# Mutations in a minibinder against a DUF2480 family protein

The target was a DUF2480 family protein from unclassified Crocitinomicaceae.

Target sequence: MDDPIRNRIEESGLVQLDLAALLRERTLRNLDLAPQLWQGLAIREREFRNWLKGLDLAPFEGADVAVHCSTEAIVPEWVWMLVTSKLQGVASSVHDCAPAGLEAAVLHRIAEELDPTTFEGKRVVVKGCGLKSGAGPAMRIVERLQPVVKLLMFGEPCSTVPVYKSR

Starting binder sequence: MKIIELGKKDVFLAARQRGDRLKIYLLRYGRGSKDAEVLEELVITPSEVTERQERRFLQGLKDFAERQREELAAQ

Predicted starting complex, target first:
């Protein structure tokens, strides 16, 4: 038997944007530079470049990577550029954040890369990703989608908080 | 190039800056030798160094020099 309520939802043009689900499909990796530094404090350029040449890239294939230094070391900006360059064409994205910040950074990127035209005239329900990502990703979704959507809501399809309605 | 003794005899810091790159050599002179052994060659960008990073780095240099002196004394 067809469910009349389910059929109405499908006909309403309701779209769920589930941030937690999008994040769960990502592969997250960390790369700590501290072990490669002299005493965890400063760069030995020749040794660092040699380590980077021999870096096993397989763990980073298709991953979102947090590149960070777990010590309070002096790491020149060009070192961060070297690591990022090495990961080009391998990683999906590279971020200069601590491991705890990677989920938020990836969600910001997902929000910034949304194609607003696929949401044109839609009624969008944003399902949040939780507490550690902060409010930033959801705020970027509002900025990105509000110009084109009919309705923007937060929550679940059956329990929503209205945010914006066109007109 | 500037040469600065780190603590007591035998371990020295030599530094050379070109633009925003400062190379720091940790050196040790052998007894009666005019030639120095390069123990480490480090690179920093001075404009990017915070006060806290500088304190930690200078302490790291002092600790390294002390370990080098202890190694020599054990020979």

All structures and changes in binding described here were predicted by computation, and none was measured.

1. T45S shortened a binder loop threonine that only grazed target I74, P76 and W78. The mutation was predicted to boost binding, and the variant became the parent for further changes. S45 packed against target P76, perhaps because losing a methyl group let the loop settle against the proline ring.

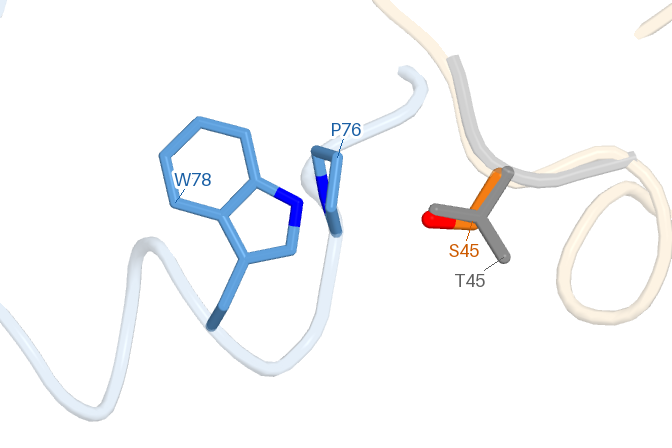
T45S beside target P76 and W78, with the old side chain gray, the new one orange and target residues blue. The close-ups each come from a single predicted structure, whose polar contacts are dashed; some don't hold up in repeat predictions, and the text doesn't count them.

2. Y29G+G32L changed two binder loop residues that had no lasting contact with the target. Predicted affinity decreased, and the parent was kept. The variant could not be placed reliably on the target. Moving a flexible glycine may have altered the loop's shape, but the contacts offered no explanation.

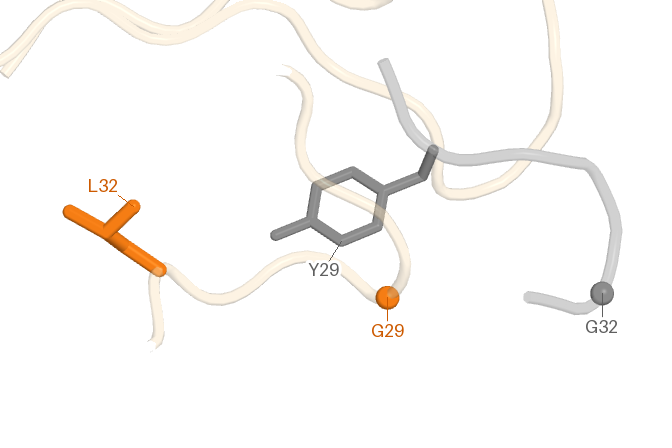
Y29G+G32L laid onto the parent's pose, with no target residue near enough to draw.

3. G7I+D10E altered the binder's first helix and a nearby loop, at positions that did not steadily touch the target. Predicted affinity increased greatly, and both mutations were carried forward. Neither new residue engaged the target. Elsewhere, binder Q53 gained packing with target A73, binder E40 came near the like-charged target E47, and binder R67 lost its hydrogen bond to target Q39. These shifts hardly explained the gain, which may have reflected a steadier binder fold.

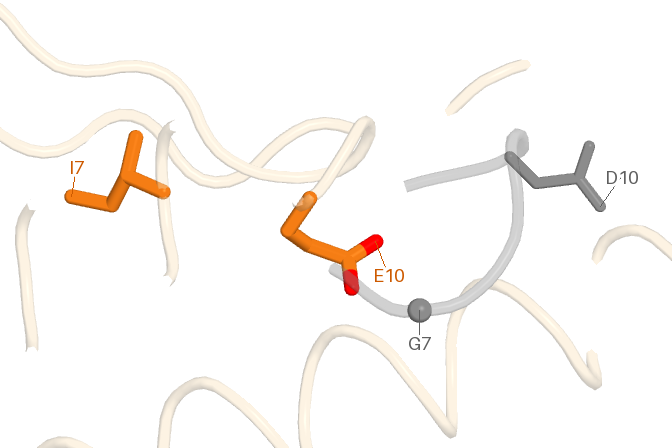
G7I+D10E with the old binder laid onto the new pose and no target residue near enough to draw.

4. Q53N+R67K modified the second helix, where Q53 hydrogen-bonded to the backbone of target A73 and packed against A73 and I74, while R67 brushed target Q39. The pair was predicted to diminish binding sharply and was dropped. No dependable binding mode emerged. Asparagine, one methylene shorter than glutamine, may have fallen short of the target backbone, although R67K could also have contributed.

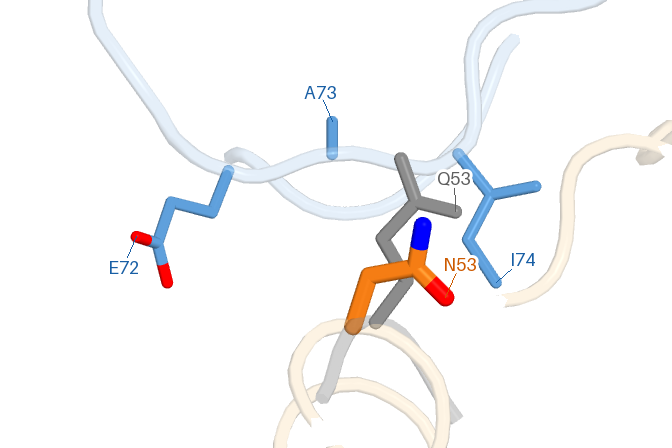
Q53N with target E72, A73 and I74.

5. V43W+F57V enlarged one hydrophobic residue and shrank another. V43, in the third strand, shared a backbone hydrogen bond with target I43 and lay against I43 and W78; F57, in the second helix, contacted target W38, A42 and I74. Predicted affinity decreased steeply, and the parent stood. The complex was uncertain, but tryptophan may have crowded the strand pairing, or valine left a cavity.

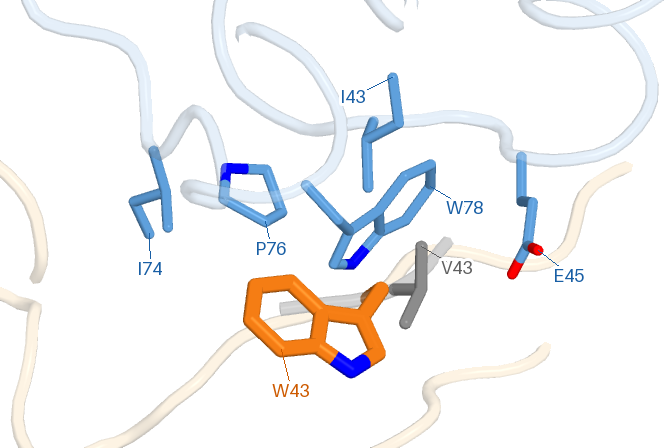
V43W among target I43, E45, I74, P76 and W78.

6. R28K+R56L replaced two arginines: R28, in the second strand, had no steady target partner, while R56, in the second helix, rested against target E72. This variant was predicted to boost binding and became the parent. K28 stayed out of the interface, and L56 kept the contact with E72. Leucine may have covered the glutamate's nonpolar stem with less flexibility than arginine, though its effect was not isolated.

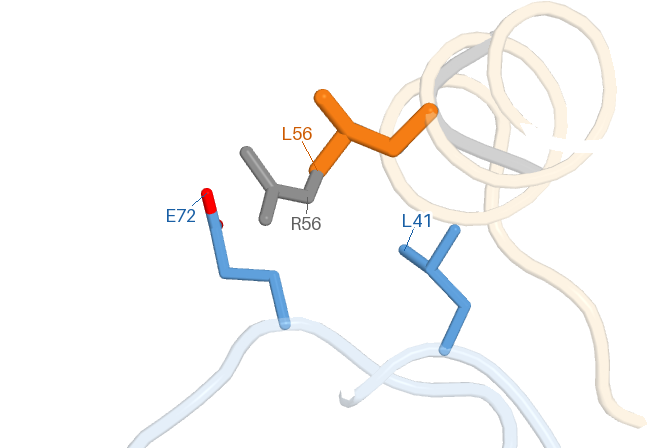
R56L with target L41 and E72.

7. I44E+S45D placed acids at the end of the third strand, where I44 packed against target I74 and the adjoining S45 now only skimmed target P76 and W78. A large decrease in predicted affinity ruled the variant out. It had no reliable pose, plausibly because carboxylates are costly to strip of water against such a nonpolar patch.

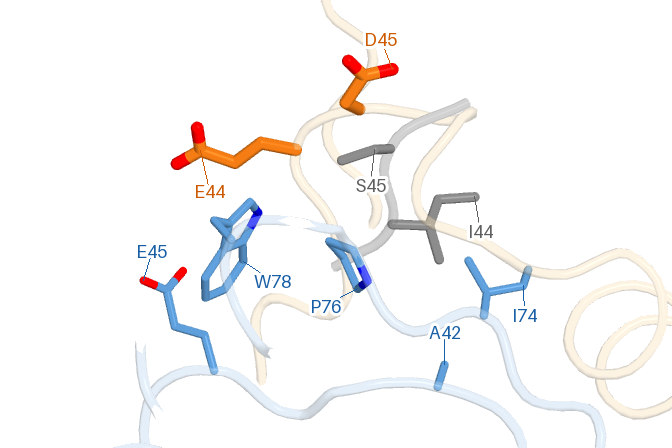
I44E+S45D laid onto the parent's pose, near target I74, P76 and W78.

8. E40Y+L61R changed two residues lying against target W38, one in the third strand and one in the second helix. E40 also formed a salt bridge with target R44 and sat near target E47. The mutations were predicted to diminish binding greatly and were discarded. The binder's placement became uncertain; losing the salt bridge or putting a charge into the hydrophobic cluster could each have been responsible.

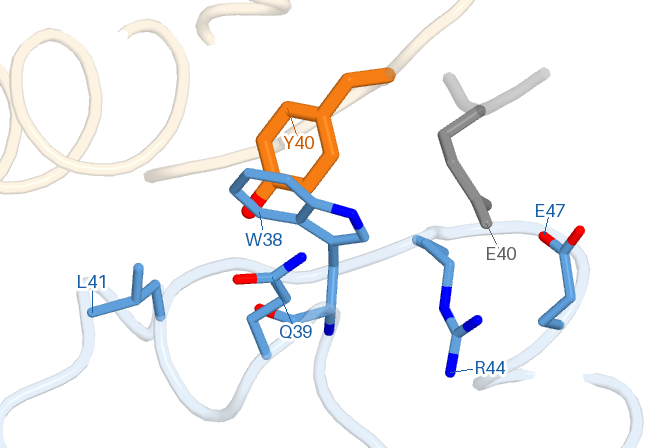
E40Y laid onto the parent's pose, near target W38, R44 and E47.

9. E48R+R52N altered two charges. E48, in a loop, packed against target P76 and E77 and hydrogen-bonded to the E77 backbone despite their like charges; R52, in the second helix, packed against and formed a salt bridge with target E72. Predicted affinity was essentially unchanged, so the parent remained. R48 formed a salt bridge with E77 in place of the earlier contacts, N52 kept its packing and hydrogen-bonded to E72, and binder V43 lost packing with target I43. Gains and losses may have cancelled.

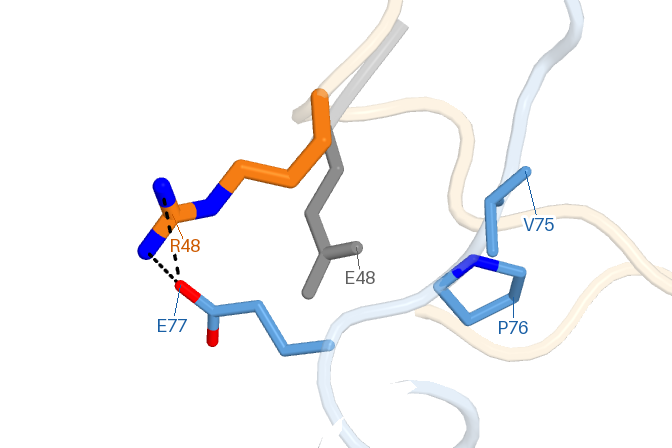
E48R with target V75, P76 and E77.

10. L26N+E41Y affected the second and third strands, where L26 leaned on target W38 and E41 lightly touched target I43, R44 and E45. Predicted affinity decreased sharply, and neither mutation was kept. No trustworthy complex was obtained. A polar asparagine probably suited the tryptophan poorly, but a cost from the tyrosine could not be excluded.

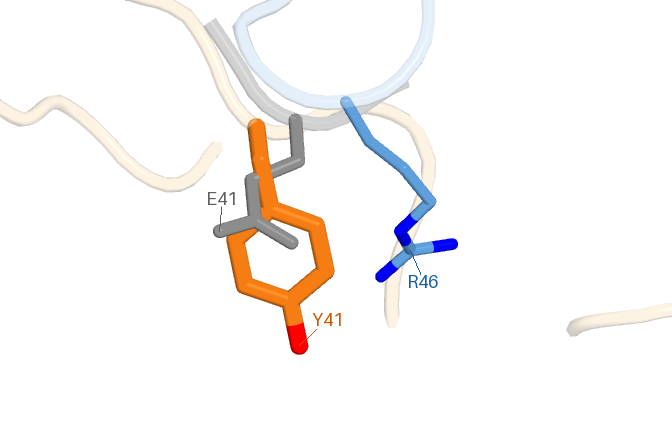
E41Y with target R46.

11. L26W put a large aromatic group in place of the same leucine beside target W38. It was predicted to diminish binding, and the parent was retained. W26 made no lasting target contact, suggesting that the position needed a side chain that fitted the space, and that hydrophobicity alone was insufficient.

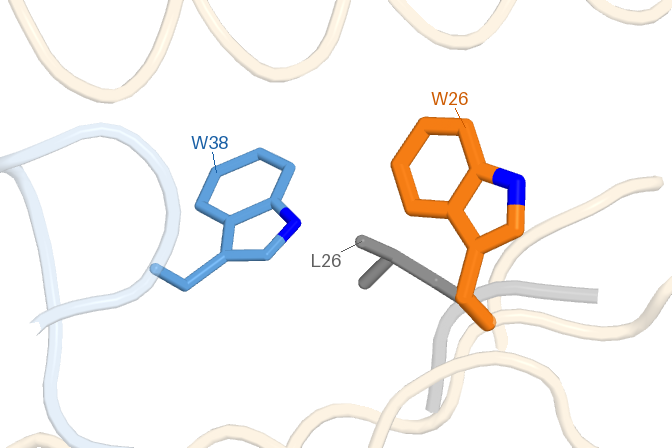
L26W with target W38.

12. I44D+F57N introduced polar side chains at two positions contacting target I74; F57 also touched target W38 and A42. Predicted affinity decreased greatly, and the variant was set aside. Its binding mode was unresolved. As with the earlier variants at these positions, loss of nonpolar cover for I74 was a likely cause.

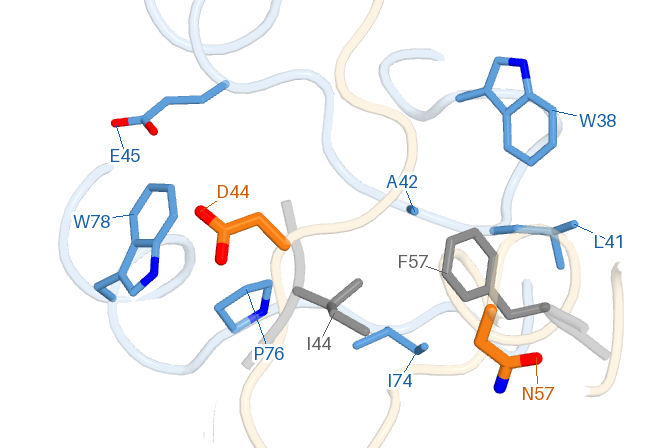
I44D+F57N laid onto the parent's pose, near target W38, A42 and I74.

13. L26W+Q53L changed both the leucine against target W38 and the glutamine that bonded to the target A73 backbone and contacted A73 and I74. The combination was predicted to diminish binding severely and was rejected. It gave no reliable complex. Because the loss exceeded that of L26W alone, Q53L probably added a penalty, as leucine's side chain cannot form a hydrogen bond.

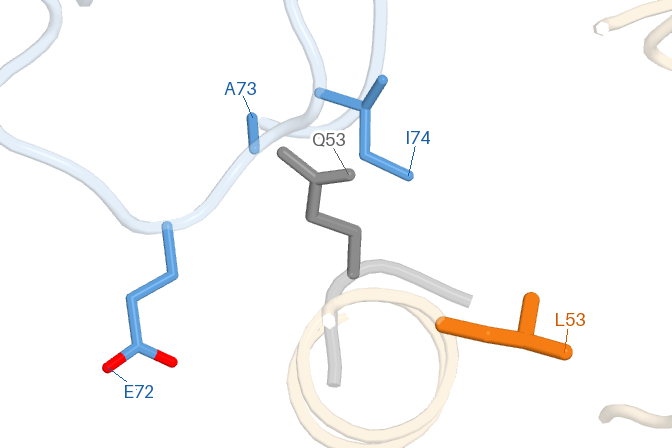
Q53L with target E72, A73 and I74.

14. F64L replaced a second-helix phenylalanine that rested on target W38. Predicted affinity decreased, and F64 was retained. L64 still touched W38, but the smaller aliphatic group presumably matched the indole less well than an aromatic ring had.

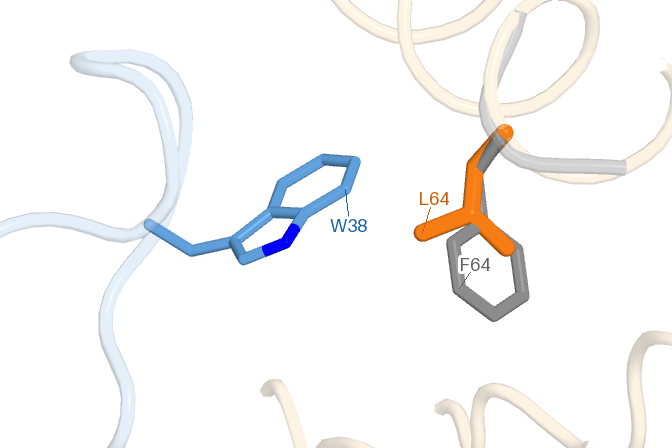
F64L with target W38.

15. V49I+L56R enlarged a loop valine against target I74 and restored arginine where leucine contacted target E72. The variant was predicted to diminish binding and was not adopted. I49 still met I74 and R56 packed against target L41 and E72, but binder Q53 lost its contact with I74. The extra methyl group may have displaced Q53, or the reversion may have undone an earlier benefit.

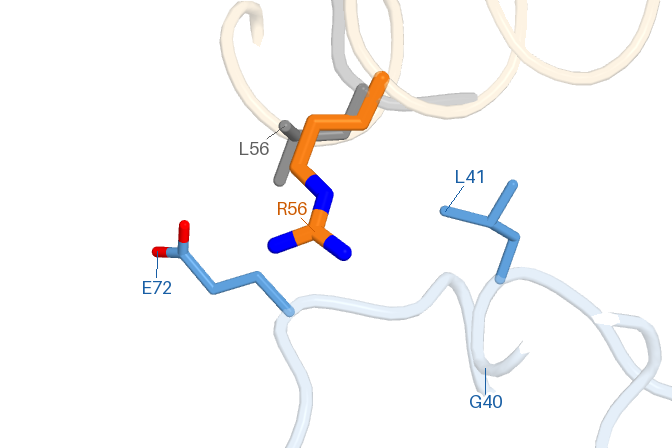
L56R with target G40, L41 and E72.

16. E48S+Q53N shortened two residues that hydrogen-bonded to the target backbone, at E77 and A73 respectively, and packed against that stretch. Predicted affinity decreased steeply, leaving the parent in place. S48 only grazed target I74 and V75, and N53 kept just the packing with I74. Losing both hydrogen bonds probably outweighed the relief of repulsion at target E77 and between binder E40 and target E47.

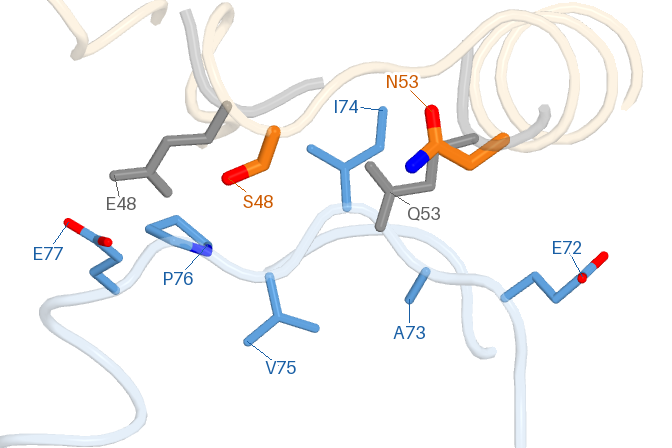
E48S+Q53N along the target segment from E72 to E77.

The best design was variant 6, carrying G7I+D10E+R28K+T45S+R56L, and its predicted affinity was far above that of the starting binder. Its interface was modelled with confidence.

Final binder sequence: MKIIELIKKEVFLAARQRGDRLKIYLLKYGRGSKDAEVLEELVISPSEVTERQERLFLQGLKDFAERQREELAAQ

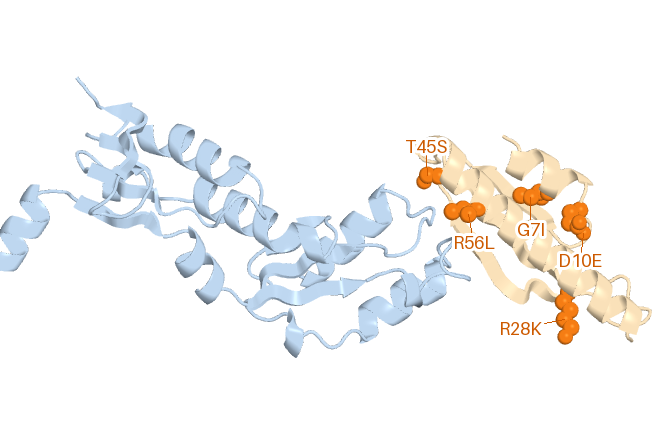
The final complex, with the target pale blue, the binder pale orange and side chains differing from the start as orange spheres.

The predictions favored a binder that covered two hydrophobic target residues: W38, with binder L26, L42, F57, L61 and F64, and I74, with binder I44, V49 and F57. Shape mattered, since leucine was preferred to tryptophan at position 26 and phenylalanine to leucine at 64. Around this core, binder V43 paired with the backbone of target I43, binder Q53 reached that of target A73, and binder R21, E40 and R52 formed salt bridges with target E45, R44 and E72, respectively.

Serine was favored over threonine at binder position 45, and positions 48 and 52 tolerated a joint change to other polar residues. G7I+D10E and R28K+R56L were supported only as pairs. Largely on the evidence of double mutations, the predictions argued against polar or charged residues in the hydrophobic core, added bulk at position 43, and a shorter or nonpolar replacement for Q53.